The target is a translation elongation factor-like protein from a Marinimicrobia bacterium.

Target sequence: MKEEEIGYVSNFMGNISVVIIEMTSGTLETGDTVHFKGRTTDFSETVSSMQIDHESVDKVKKNDSLGLKVKNKVRKRDKVYKVVD

Starting Fv, numbered sequentially along each chain: VH: EVQLLESGGGVVQPGGSLRLSCAASGFSLSKNSMNWVRQAPGRGLEWVSAIKLYKNKIYYADSVKGRFTISRDNSKNTLYLQMNSLRAEDTAVYYCAKLDSYWTPGGSSEPVTYWGQGTLVTVSS VL: DIVMTQSPLSLPVTPGEPASISCRSSQSLVDSLDFNRLDWYLQKPGQSPQLLIYLGSYRASGVPDRFSGSGSGTDFTLKISRVEAEDVGVYYCMQSLEYPYTFGQGTRLEIK

Backbone model:
Amino acid sequence: MKEEEIGYVSNFMGNISVVIIEMTSGTLETGDTVHFKGRTTDFSETVSSMQIDHESVDKVKKNDSLGLKVKNKVRKRDKVYKVVD
Amino acid sequence: EVQLLESGGGVVQPGGSLRLSCAASGFSLSKNSMNWVRQAPGRGLEWVSAIKLYKNKIYYADSVKGRFTISRDNSKNTLYLQMNSLRAEDTAVYYCAKLDSYWTPGGSSEPVTYWGQGTLVTVSS
Amino acid sequence: DIVMTQSPLSLPVTPGEPASISCRSSQSLVDSLDFNRLDWYLQKPGQSPQLLIYLGSYRASGVPDRFSGSGSGTDFTLKISRVEAEDVGVYYCMQSLEYPYTFGQGTRLEIK
Repeated sequence: MKEEEIGYVSNFMGNISVVIIEMTSGTLETGDTVHFKGRTTDFSETVSSMQIDHESVDKVKKNDSLGLKVKNKVRKRDKVYKVVD
Repeated sequence: EVQLLESGGGVVQPGGSLRLSCAASGFSLSKNSMNWVRQAPGRGLEWVSAIKLYKNKIYYADSVKGRFTISRDNSKNTLYLQMNSLRAEDTAVYYCAKLDSYWTPGGSSEPVTYWGQGTLVTVSS
Repeated sequence: DIVMTQSPLSLPVTPGEPASISCRSSQSLVDSLDFNRLDWYLQKPGQSPQLLIYLGSYRASGVPDRFSGSGSGTDFTLKISRVEAEDVGVYYCMQSLEYPYTFGQGTRLEIK
């Protein structure tokens, strides 16, 4: 399984299950699979929808700050990878 | 402590102009979408304009398009509303506001909106 | 534009009694993350609006638990389980799904 590091978690809003991802490289599109990795975090999730500044977007790139809903807890500074094949 | 402080309101004749300012402290305007909301005396709230963080997109209510211009000066942490061709129906208290309660890049997980105290604009002949 | 309709517009309440305010939108307020983009504000006399409930049902920080929001899609309700004197003011719902953001007409809550 090939993965590219694309960013990190800057915040997690646990009551609404929204993670804030800061993009540091590459791109991310709806339909891609992301892998969250940290000391207590290791899971993957398919990106079904993303928002920047409360607006729906289909693609994000380096330096974007995006929100998406996740099914599991993440922590600040967890790394975010994009699964590539 | 977060503070939004509006200024520049006053009495002006129809067709006149005013520039409202909103000085922010305790948070950065450059990292937030900002809004103007107005309230005519004895009336309800009406959203007027927004300047978005994302791509600096700007939106106006139809009632003010072509007459009002929202802008910000990040070096002064200040939001502006240039109001031209003022009409009697523009008479209101104007509020500067951060309305995005749950999204804060790199910030707190708490839902927070911020409103200024408002500045009164009276358009009267 | 999304039309927001509140009822009642005037709500006299005896202290200690419950209160309920309805807000209806002309179209669904569900966004791409499945949140209801509906917020409730209280404007106390002489004050700026303050946030009570966000995303339909989430209580803002510092808001007493006697306030609750419910509903989804187009129909939303704000409830106060036991009205206190400090709850007097005008209550507004606001949609934040799309610009222009729009408010309901306001519900004036008064102690009778």

All structures and binding effects here are computed predictions, not measurements.

## Mutant 1: VL D31P

VL D31P ranks lower than the starting design. Asp31 in CDR-L1 hydrogen-bonds to target Gln51, whereas proline has no polar side chain and only grazes target Ser56. Neighboring VL Ser32 and Leu33 also lose contacts, suggesting that the rigid ring disturbs the loop.

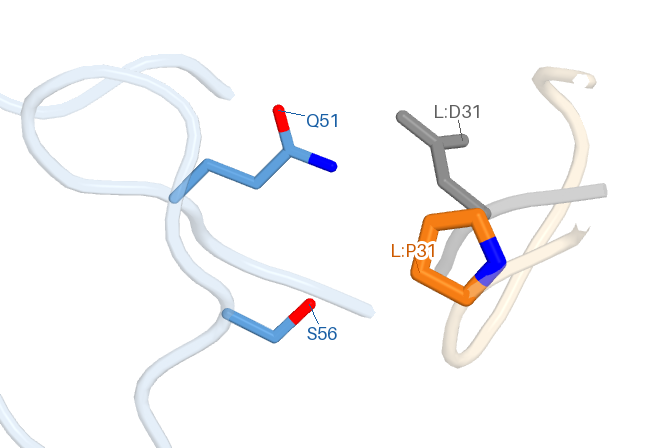
VL D31P near target Gln51 and Ser56, with the old side chain gray, the new one orange and target residues blue. In every panel, a dashed line is a polar contact in that particular model; a bond that most other predictions lack is treated as absent in the text.

## Mutant 2: VL L33S

With VL L33S, predicted affinity is about the same. Leu33 packs against target Ser49 and Gln51, and serine hydrogen-bonds to both instead, keeping the backbone bond to target Lys69. The polar contacts appear to compensate for the lost packing. The starting design remains the running best.

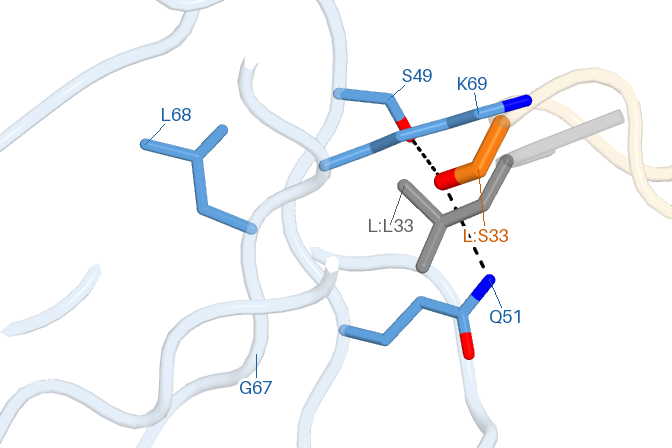
VL L33S with target Ser49, Gln51 and Lys69.

## Mutant 3: VL L33V and Y58M

Combining VL L33V and Y58M gives much lower predicted affinity. The shorter valine hardly reaches target Ser49, Gln51 or Lys69, and the backbone hydrogen bond disappears. In CDR-L2, methionine packs against target Asn15 and Ile16, as tyrosine does. The contact losses point toward valine, but this mutant cannot separate the two substitutions.

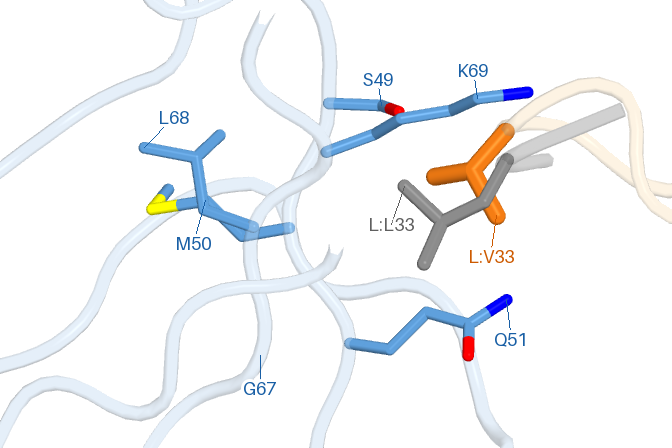
VL L33V with target Ser49, Gln51 and Lys69.

## Mutant 4: VH S108F and VL R37Y

The mutant carrying VH S108F and VL R37Y ranks lower. In CDR-H3, position 108 goes from brushing target Asn11 to a backbone hydrogen bond with it. VL Tyr37 lies against target His54, as arginine does, but VH Tyr102 loses its hydrogen bond to that histidine. Crowding there is possible, though either substitution could be responsible.

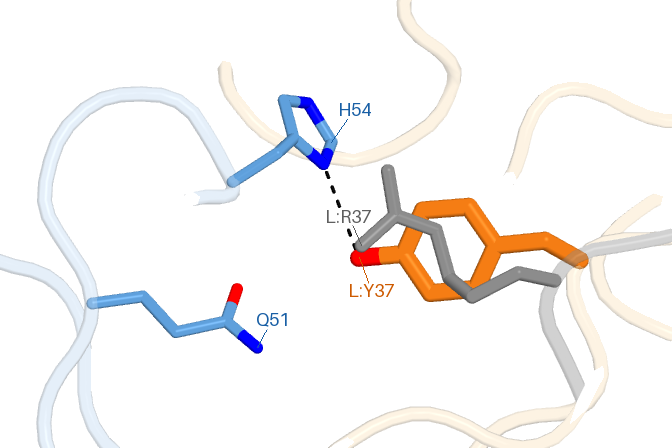
VL R37Y with target Gln51 and His54.

## Mutant 5: VH S109F

VH S109F leaves the ranking essentially unchanged. Serine makes only glancing contact with target Asn11, while phenylalanine packs against target Met13. That hydrophobic pairing brings no evident gain, perhaps because it is peripheral.

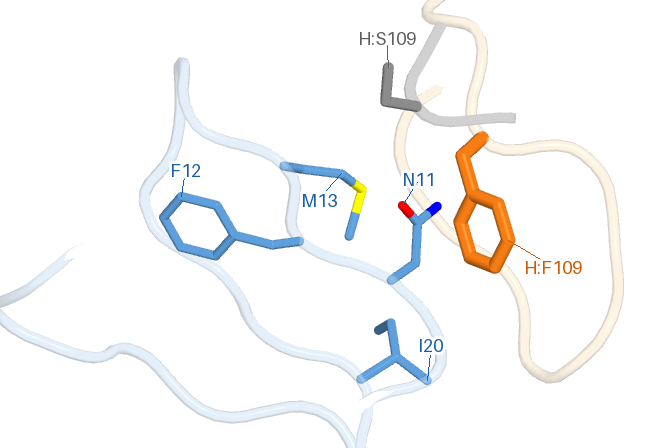
VH S109F with target Asn11 and Met13.

## Mutant 6: VH L53Y and VL F35Y

Predicted affinity holds level when VH L53Y accompanies VL F35Y. VH Tyr53 in CDR-H2 keeps the backbone bond to target Asp53 and adds contacts with target Ile52, Asp53 and Ser65. VL Tyr35 retains phenylalanine's packing against target Ile16, Val18 and Lys69, and adds a hydrogen bond to the Ile16 backbone. Contacts lost by VH Tyr102 and Trp103 may offset these gains.

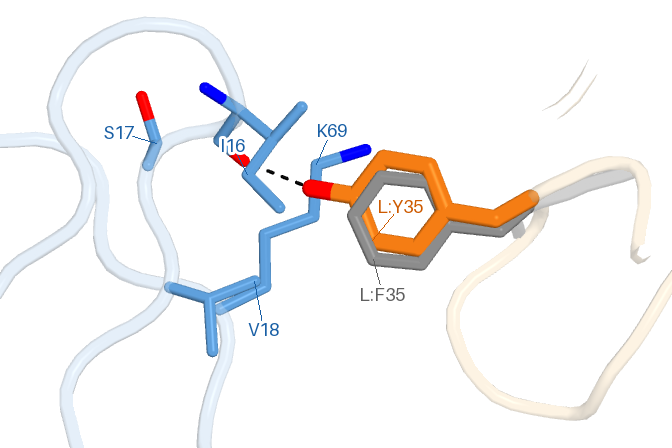
VL F35Y with target Ile16, Val18 and Lys69.

## Mutant 7: VL R37K

VL R37K ranks higher and becomes the running best. Arginine in CDR-L1 packs against target His54, while lysine keeps the positive charge and makes only light contact. The contacts do not explain the gain, although a slimmer side chain may fit more easily beside the histidine.

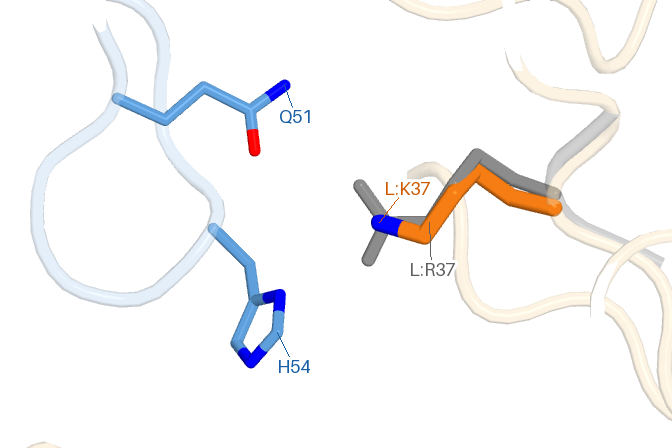
VL R37K with target Gln51 and His54.

## Mutant 8: VH G107L

Adding VH G107L makes little difference to predicted affinity, and it is not kept. Gly107 in CDR-H3 skims target Asn11 and Lys76, and leucine finds no consistent partner. The extra hydrophobic bulk seems to go unused.

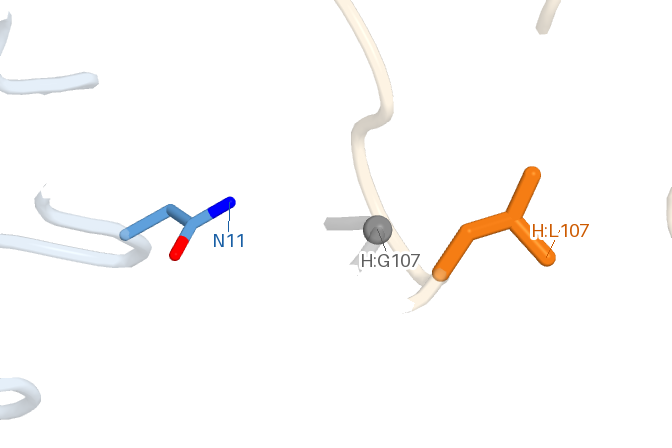
VH G107L near target Asn11.

## Mutant 9: VH W103F and VL L33F

With VH W103F and VL L33F, predicted affinity is higher, and both substitutions join Lys37 in the running best. VH Phe103 keeps tryptophan's contacts with target Ile20 and His54, trading Met13, Gln51 and Gly67 for Ile52, Asp53, Ser65 and Leu66. VL Phe33 preserves leucine's contacts and extends to target Val18, Met50, Gly67 and Leu68. Nearby, VH Thr104 gains hydrogen bonds to target Asn11.

The two flat rings plausibly cover the target's strands better, with the larger one at VL 33 taking up room around target Gly67. Neither can be credited alone.

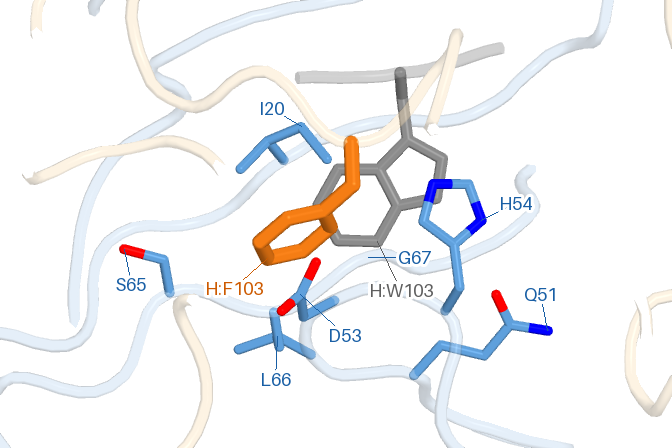
VH W103F with target Ile20, Asp53, His54, Ser65 and Leu66.

## Mutant 10: VL Y58M

On its own, VL Y58M ranks lower than the running best. Tyrosine packs against target Ile16, and methionine touches both Ile16 and Asn15, while VH Tyr102 loses contact with target Val18. These changes hardly explain the drop, but a rigid ring may support this loop better than a flexible chain.

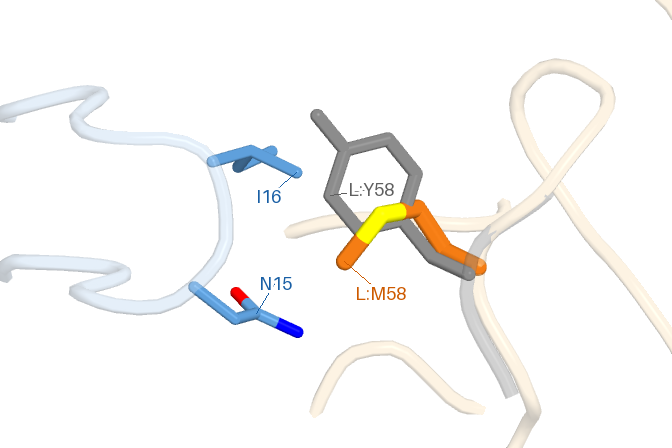
VL Y58M with target Asn15 and Ile16.

## Mutant 11: VH G106T and VL F35W

Predicted affinity is far lower for VH G106T with VL F35W. The backbone of VH Gly106 hydrogen-bonds to target Ser10, a link that threonine loses. VL Trp35 still meets target Ile16 and Val18 but no longer Lys69, and VH Tyr102 loses contacts with target Val18 and Gln51. CDR-H3 may need glycine's flexibility, tryptophan may be too large, or both.

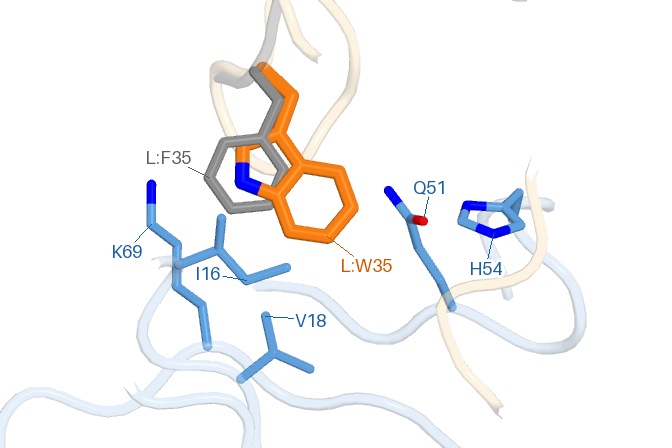
VL F35W with target Ile16, Val18 and Lys69.

## Mutant 12: VH F103H and VL F33Q

Together, VH F103H and VL F33Q rank lower. VH His103 retains none of phenylalanine's stable target contacts. VL Gln33 hydrogen-bonds to the backbone of target Ser49 and Gly67, but its packing shrinks to target Gln51 alone. The new polar bonds apparently cannot replace what the two nonpolar rings provide.

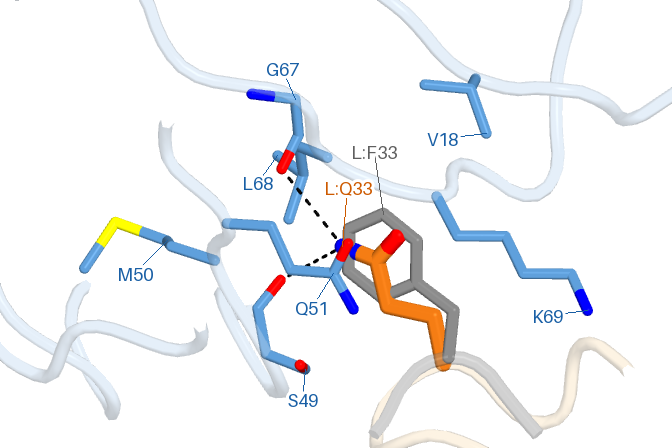
VL F33Q with target Ser49, Gln51, Gly67 and Lys69.

## Mutant 13: VL F33Y

VL F33Y ranks far lower. Tyrosine adds hydrogen bonds to the backbone of target Gln51, Gly67 and Leu68, yet loses phenylalanine's packing against Val18, Met50 and Gly67. VH Tyr102 and Thr104 also lose hydrogen bonds. Since small, polar serine is tolerated here in the starting design, the likely problem is a hydroxyl at the tip of a rigid ring that already fills the space.

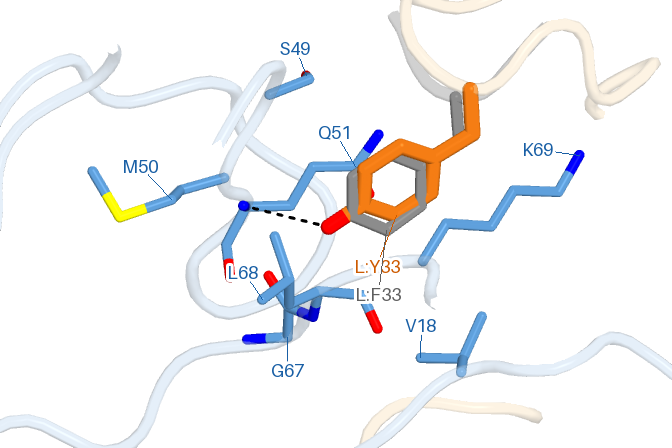
VL F33Y with target Val18, Met50, Gln51, Gly67 and Leu68.

## Mutant 14: VL F33Y and F35L

Pairing VL F33Y with F35L gives much lower predicted affinity than the running best. Tyr33 again bonds to the target backbone, losing packing against target Met50 and Leu68. Leu35 reaches only target Ile16, giving up Val18 and Lys69. The smaller neighbor does not rescue tyrosine, and its own cost is unclear because F33Y alone causes a large drop.

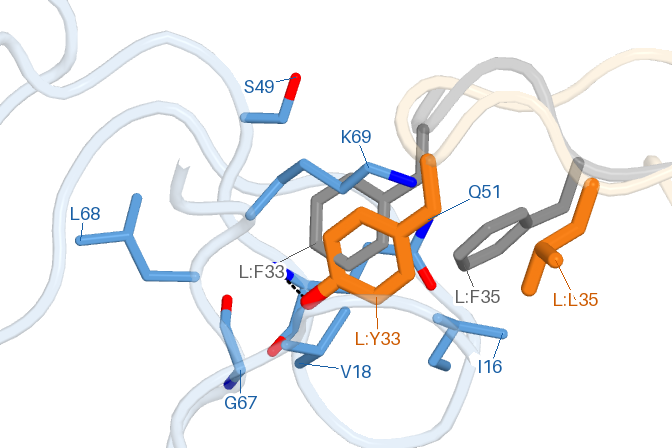
VL F33Y and F35L with target Ile16, Val18, Gln51, Gly67 and Lys69.

## Mutant 15: VH D100N and P105S

VH D100N with P105S ranks about level with the running best and is not kept. Asn100 removes a negative charge near target Asp53 and swaps packing against target His54 for a backbone hydrogen bond. Ser105 loses proline's packing against target Ile20 and Ser65. Reduced repulsion and lost packing may cancel, or both may matter little.

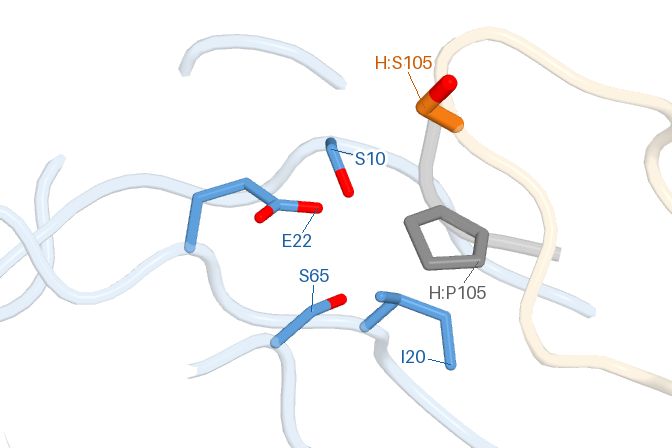
VH P105S near target Ile20 and Ser65.

## Final design

The best design is mutant 9, which carries VH W103F, VL L33F and VL R37K. It ranks far higher than the starting design, and its interface is modelled with confidence.

Final sequence: VH: EVQLLESGGGVVQPGGSLRLSCAASGFSLSKNSMNWVRQAPGRGLEWVSAIKLYKNKIYYADSVKGRFTISRDNSKNTLYLQMNSLRAEDTAVYYCAKLDSYFTPGGSSEPVTYWGQGTLVTVSS VL: DIVMTQSPLSLPVTPGEPASISCRSSQSLVDSFDFNKLDWYLQKPGQSPQLLIYLGSYRASGVPDRFSGSGSGTDFTLKISRVEAEDVGVYYCMQSLEYPYTFGQGTRLEIK

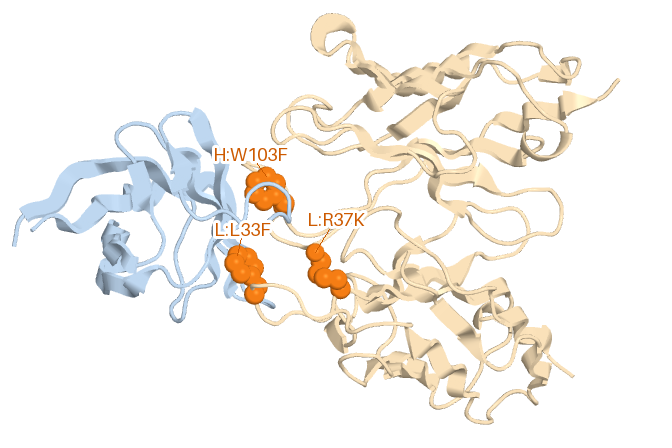
The final complex, with the target pale blue, the binder pale orange and side chains that differ from the start as orange spheres.

## What the target wants

The predictions favor phenylalanines against the target's strands. VL Phe33 covers target Val18, Ser49 to Gln51 and Gly67 to Lys69, while VH Phe103 covers target Ile20, Ile52 to His54, Ser65 and Leu66. Around target Ile16, they favor keeping the rings of VL Phe35 and Tyr58.

Polar contacts surround this packing. VL Asp31 bonds to target Gln51, and VL Lys37, preferred over arginine, bonds to target His54 in the final model. VH Tyr102 reaches both. VH Ser33 and Lys52 hold target Asp53, and VH Lys57 pairs with target Glu55, although these three positions and Tyr102 are untested. The CDR-H3 backbone, including Gly106, bonds to target Ser10 and Asn11.

The predictions disfavor tyrosine at VL 33 most clearly, followed by proline at VL 31 and methionine at VL 58. Paired substitutions also caution against making both central phenylalanines polar, or changing VH Gly106 while enlarging VL Phe35. Bulk at VH 107 or 109 brings no predicted gain, and extra hydrogen bonds do not appear to repay the loss of a close-fitting ring.